The binder covers a largely helical surface of the Hpt domain-containing protein from Thiomicrorhabdus, where a hydrophobic patch of leucine, isoleucine and valine adjoins small polar residues and several charged side chains. All structures and binding effects described here are computed, not measured.

Target sequence: MHVDIDNLDMLKDIIGEELTDVLNIYMETTPDIILKLQEAVATQSVSTVESQAHTLKGSAANIGANQLSMISAELEQKAKHSDMDSLPGLLSKIETESKAVELALADYIKTF

Starting 84-residue minibinder: MTALEKKYLSQFDRVAKQAAKNLGNDPRDLKDFEEARELLRRVLAGEITVEEALEDASGFGGHAPLPRAVIKYLAKQYREEAAQ

Binder helices 1 and 4 cover target Leu11, Ile14 and Ile15, while helix 2 and the preceding loop form salt bridges with target Lys57 and Glu76. Each variant is built on the running best, initially the starting design, and compared with it.

## Variant 1: Arg14Trp

Binder Arg14, in helix 1, rests against target Ile14. Replacing it with tryptophan is predicted to impair binding. The indole keeps that contact and adds target Met10, suggesting that extra hydrophobic contact alone is not enough here.

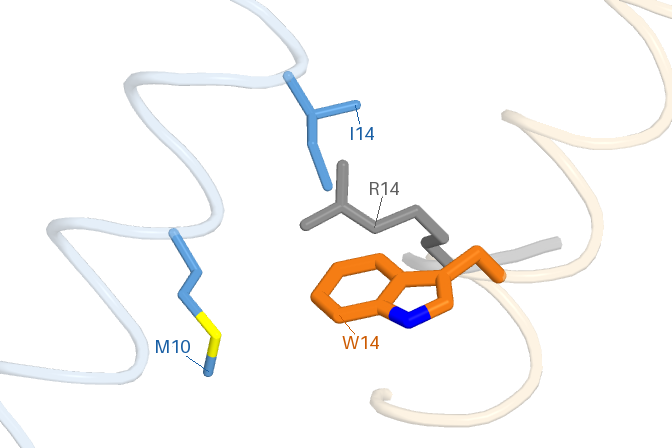
Arg14Trp beside target Met10 and Ile14, with the old side chain gray, the new one orange and target residues blue. Here and below, any dashes link polar atoms that lie close in one sampled model; only those that persist from model to model count as bonds in the text.

## Variant 2: Gly62Thr, Ala69Leu, Val70Glu

Binder loop residue Gly62 grazes target Thr55. In helix 4, Ala69 skims target Ile15, Glu18 and Val22, and Val70 packs against Ile15. With all three mutated, the modelled interface deteriorates sharply. No reliable pose emerges; a charge against Ile15 is a plausible cause, but its effect is not isolated.

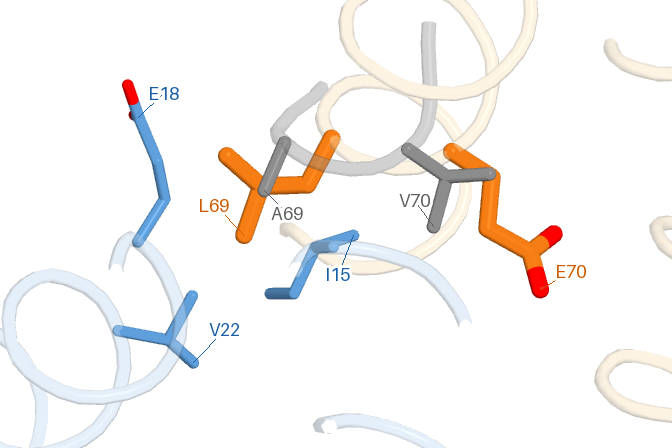
Ala69Leu and Val70Glu with target Ile15, Glu18 and Val22.

## Variant 3: Asn22Asp

Binder Asn22, in helix 1, touches target Ala61 and hydrogen-bonds to its backbone. The predicted effect of aspartate is negative. It bonds to target Asn7 instead, and binder Lys72 gains a salt bridge with target Asp21. Aspartate lacks the amide donor, which probably costs the backbone bond.

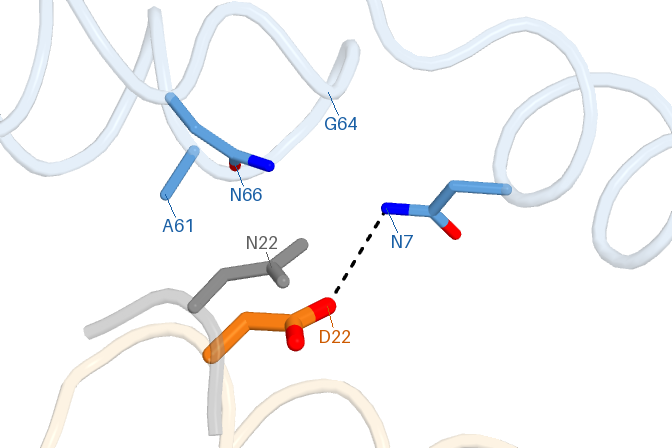
Asn22Asp among target Asn7, Ala61, Gly64 and Asn66.

## Variant 4: Ala64Thr

In binder helix 4, Ala64 lightly contacts target Asn62. Threonine is predicted to be strongly deleterious. Although it hydrogen-bonds to Asn62, its branched side chain may crowd the site or strain the helix.

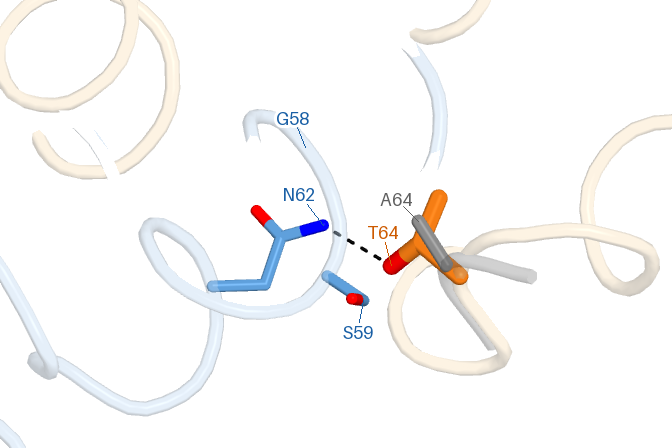
Ala64Thr near target Gly58, Ser59 and Asn62.

## Variant 5: Arg14Ala

This mutation truncates the helix 1 arginine that lies on target Ile14. The variant is inferior by the score. Alanine makes no lasting target contact; taken with the tryptophan result, this suggests that arginine's flexible reach or charge is useful.

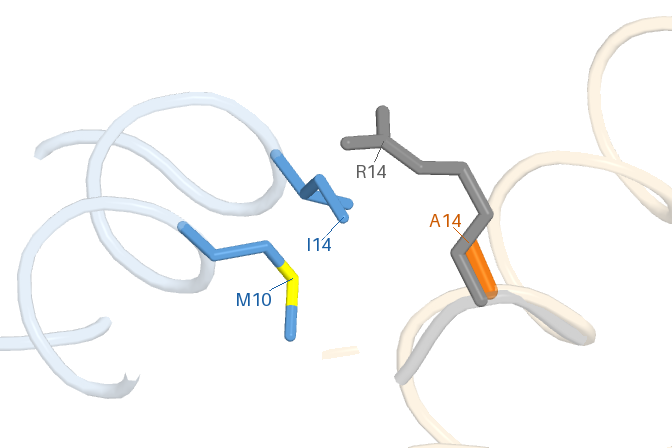
Arg14Ala with target Met10 and Ile14.

## Variant 6: Lys72Glu

Binder Lys72, in helix 4, lies against target Glu18 and forms a salt bridge with it. Reversing the charge is predicted to impair binding. Glu72 loses steady target contact, probably through repulsion. Binder Asp26 also loses its bridge to target Lys57, and binder Tyr73 its contact with target Gly16.

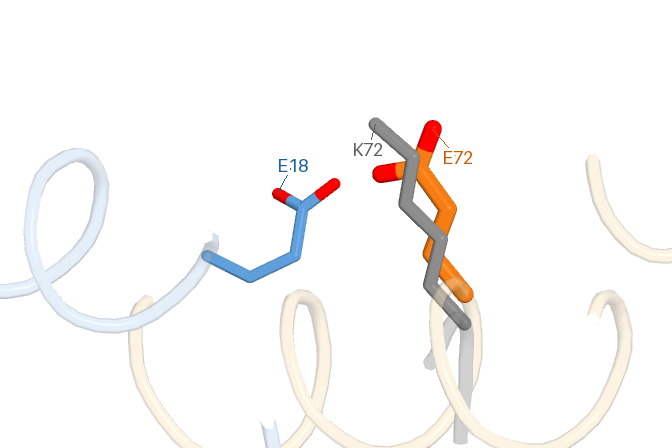
Lys72Glu and target Glu18.

## Variant 7: Gln18Lys, Lys72Arg, Leu74Val

Binder Gln18, in helix 1, contacts target Met10; in helix 4, Lys72 pairs with target Glu18 and Leu74 brushes target Ile14. The combination is far inferior by the score. Lys18 and Arg72 keep their partners, while Val74 has no steady one. These modest changes do not explain the large loss.

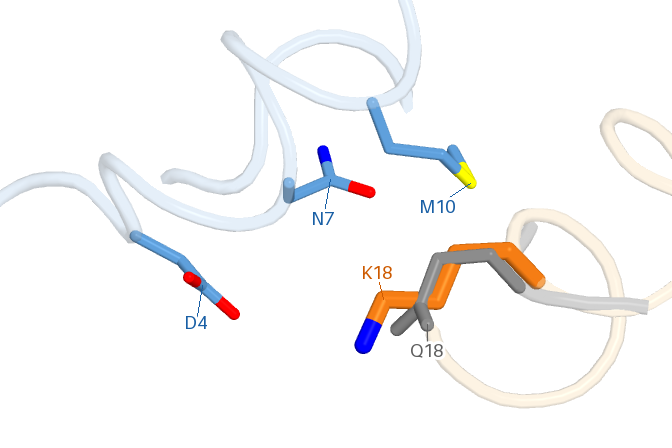
Gln18Lys near target Asp4, Asn7 and Met10.

## Variant 8: Leu66Thr

From binder helix 4, Leu66 sits against target Leu11 and Asn62. Threonine is predicted to impair binding severely. The binder can no longer be placed with confidence, plausibly because a shorter, polar side chain cannot supply leucine's hydrophobic packing.

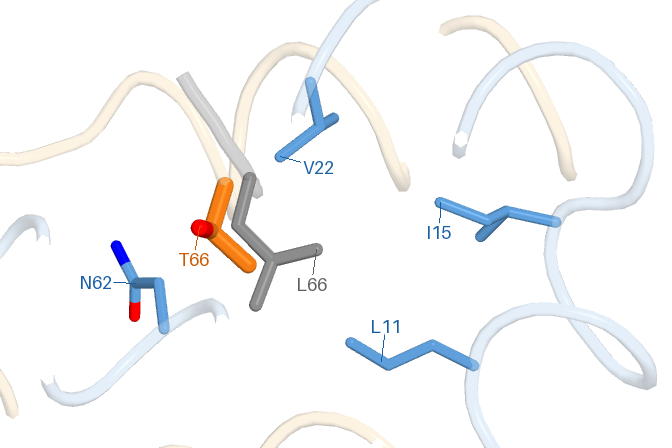
Leu66Thr, overlaid on the earlier design's pose, with target Leu11, Ile15, Val22 and Asn62.

## Variant 9: Val70Leu

Binder Val70, which meets target Ile15, becomes leucine. The predicted effect is strongly negative. The pose becomes uncertain, and since both residues are hydrophobic, size or shape is the likely problem.

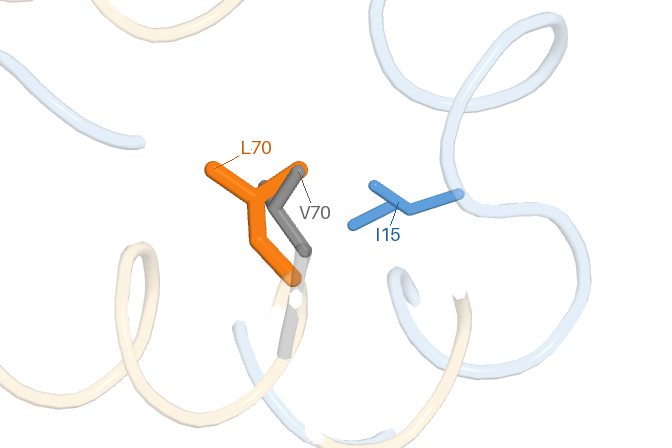
Val70Leu beside target Ile15.

## Variant 10: Lys76Arg

Lys76, in binder helix 4, has no persistent target contact. Arginine is predicted to be neutral and is not retained. It forms a salt bridge with target Glu18, perhaps adding little because binder Lys72 already pairs with that residue.

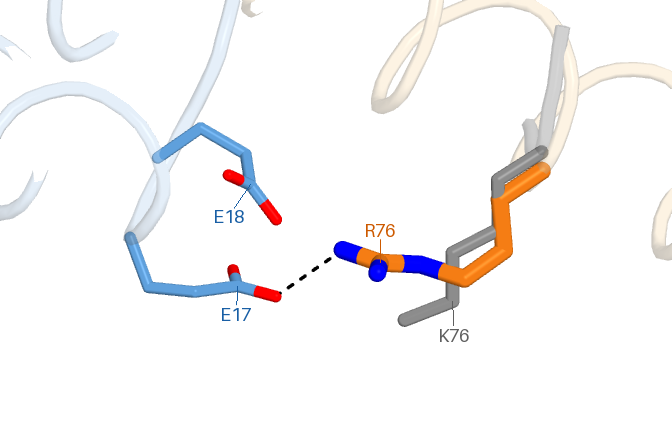
Lys76Arg with target Glu17 and Glu18.

## Variant 11: Gly24Gln

Gly24 lies in a binder loop without steady target contact. Glutamine is predicted to improve binding, and this variant becomes the running best. Gln24 lightly touches target Lys57, Ser69, Met70 and Ala73, and binder Tyr73 gains contact with target Glu17. Wider coverage or a less flexible loop could account for the gain.

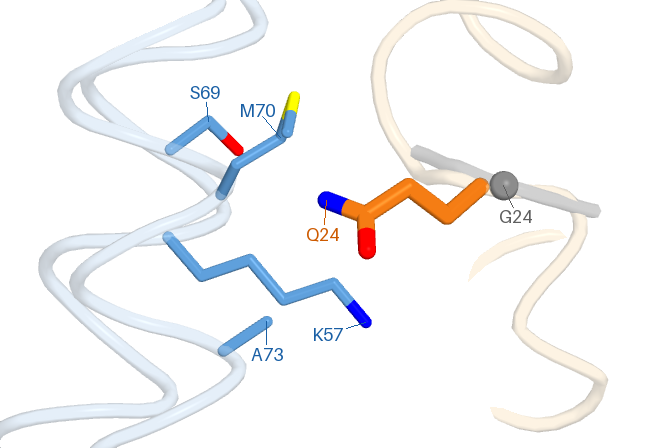
Gly24Gln among target Lys57, Ser69, Met70 and Ala73.

## Variant 12: Lys21Ile, His63Asn, Gln77Lys

Binder His63, in helix 4, rests on target Gly58 and makes a backbone hydrogen bond to target Asn62. Binder Lys21 (helix 1) and Gln77 (helix 4) lack steady target contacts. The modelled interface improves, and all three mutations carry forward. Only Asn63 engages the target, hydrogen-bonding to Asn62. Its compact amide may suit this site, but the credit cannot be divided.

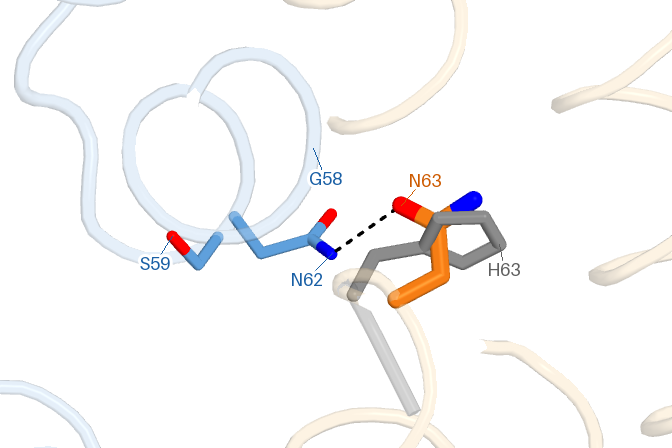
His63Asn near target Gly58, Ser59 and Asn62.

## Variant 13: Val70Ala

Alanine replaces the binder valine facing target Ile15. The predicted effect is negligible, and valine stays. Ala70 only grazes Ile15, while binder Pro65 and Ala69 gain contacts with target Val22 and Glu18, respectively. The position appears to tolerate shrinking better than enlargement.

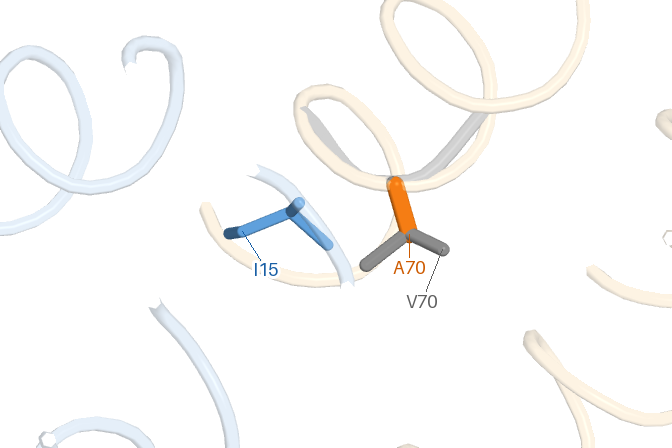
Val70Ala beside target Ile15.

## Variant 14: Asn22His, Leu23Met, Asp29Tyr

In the running best, Asn22 hydrogen-bonds to target Asn7 and the Ala61 backbone, neighboring Leu23 contacts Ala61, and Asp29, in helix 2, bridges to target Lys57. Together the mutations are predicted to be highly deleterious. His22 bonds to target Asn66 instead, Met23 stays on Ala61, and Tyr29 trades the bridge for contact with target Gly58. Binder Asn63 also loses its bond to target Asn62. The lost polar pairings may be jointly responsible.

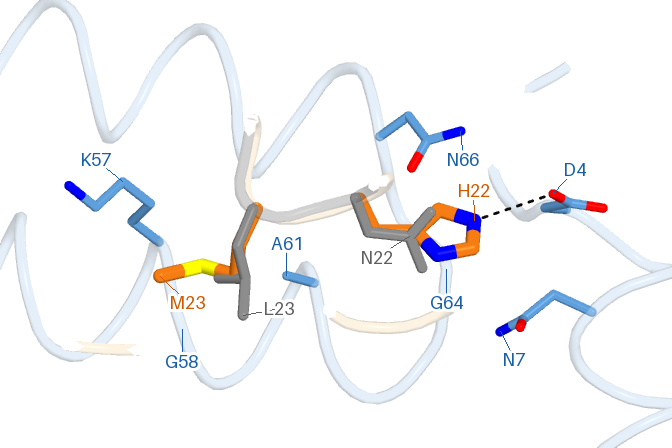
Asn22His and Leu23Met with target residues including Asn7, Lys57, Ala61 and Asn66.

## Variant 15: Leu4Ala

Leu4, early in binder helix 1, makes no regular contact with the target. Alanine leaves predicted binding about the same and is not kept. It makes no steady contact either, as expected outside the interface.

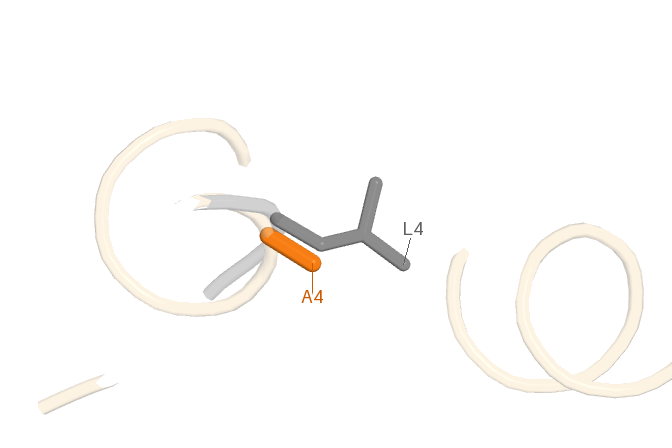
Leu4Ala, with no target residue close enough to draw.

## Variant 16: Leu23Glu

Binder Leu23, in helix 1, leans on target Ala61. With glutamate, the modelled interface deteriorates markedly. The Ala61 contact persists, and binder Asp29 gains a hydrogen bond to target His54. The likely cost is stripping water from a carboxylate against a nonpolar surface.

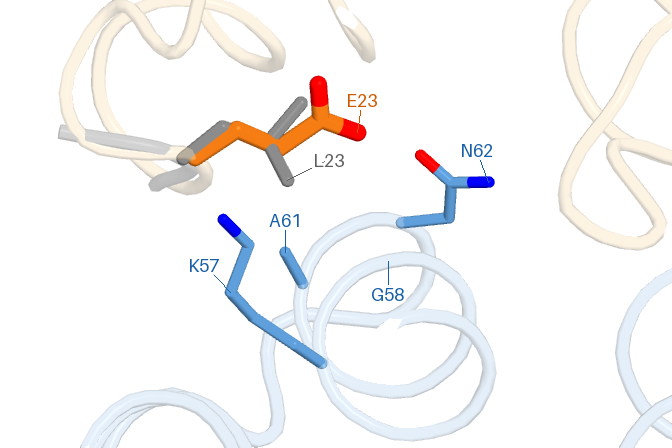
Leu23Glu among target Lys57, Gly58, Ala61 and Asn62.

## Variant 17: Pro67Val

Pro67, in binder helix 4, has no stable target contact. Valine is predicted to be beneficial and joins the running best. It has no such contact either, so contacts do not explain the gain. Restoring a backbone NH may steady the helix next to binder Leu66.

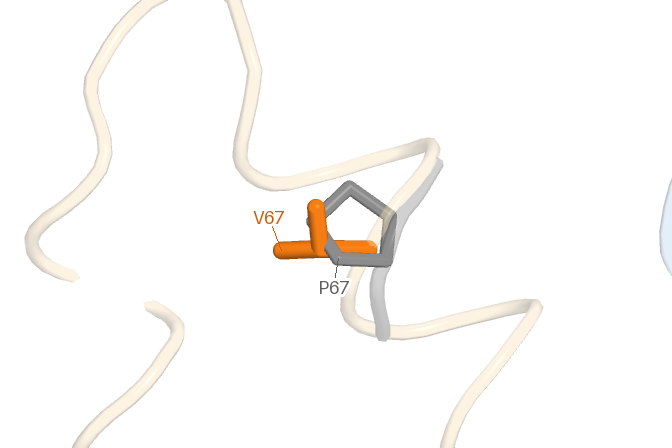
Pro67Val, with no target residue near enough to show.

## Variant 18: Leu23Ala, Arg28Ser, Gly62Asn

Binder Leu23 now contacts target Lys57 and Ala61. Arg28, in helix 2, touches target His54 and bridges to Glu76, close to the like charge of Lys57. Binder Gly62 skims target Thr55, Gly58, Ser59 and Asn62. The combination is predicted to be neutral and is not adopted.

Ala23 and Ser28 keep only faint contacts, while the binder's new Asn62 packs against target Thr55 and Gly58. Binder Gln18, Asp29 and Leu66 lose their interactions with target Asn7, Lys57 and Leu11, respectively. New packing and relieved repulsion may offset these losses.

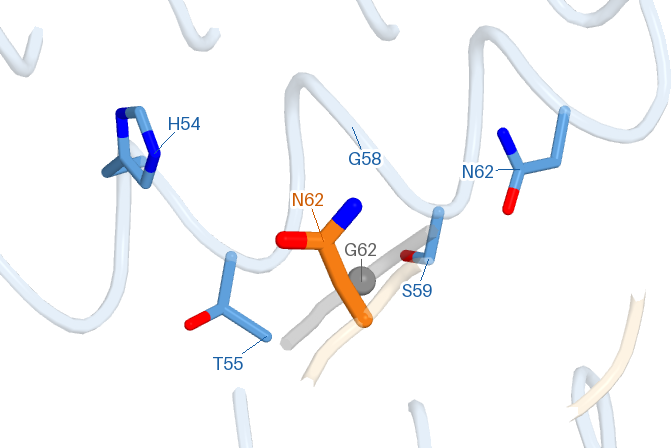
Gly62Asn with target His54, Thr55, Gly58, Ser59 and Asn62.

## Final design and target preferences

Variant 17 is the overall best, carrying Lys21Ile, Gly24Gln, His63Asn, Pro67Val and Gln77Lys. It is far superior to the starting design by the score, and its interface is confidently predicted.

Final sequence: MTALEKKYLSQFDRVAKQAAINLQNDPRDLKDFEEARELLRRVLAGEITVEEALEDASGFGGNAPLVRAVIKYLAKKYREEAAQ

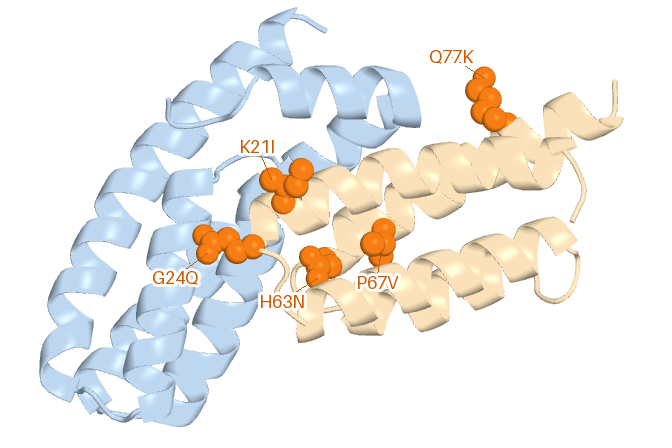
The final complex, with the target pale blue, the binder pale orange and side chains that differ from the start as orange spheres.

The predictions favor close nonpolar coverage of target Leu11, Ile14 and Ile15, with leucine at binder position 66, a small residue such as valine or alanine at 70, and arginine at 14. Binder Val15 and Tyr73 share this patch but are untested. Around it, the favored binder has Asn22 bonding to the target Ala61 backbone, a nonpolar residue at 23, and a positive charge at 72 facing target Glu18. Its Asp26 and Asp29 pair with target Lys57, and its Asn63 with target Asn62. Gln24 and Val67 are favored despite little or no direct contact.

The models argue against negative charge at binder positions 22, 23 and 72, threonine at 64 or 66, leucine at 70, and tryptophan or alanine at 14. An added hydrogen bond or salt bridge does not by itself ensure better predicted binding.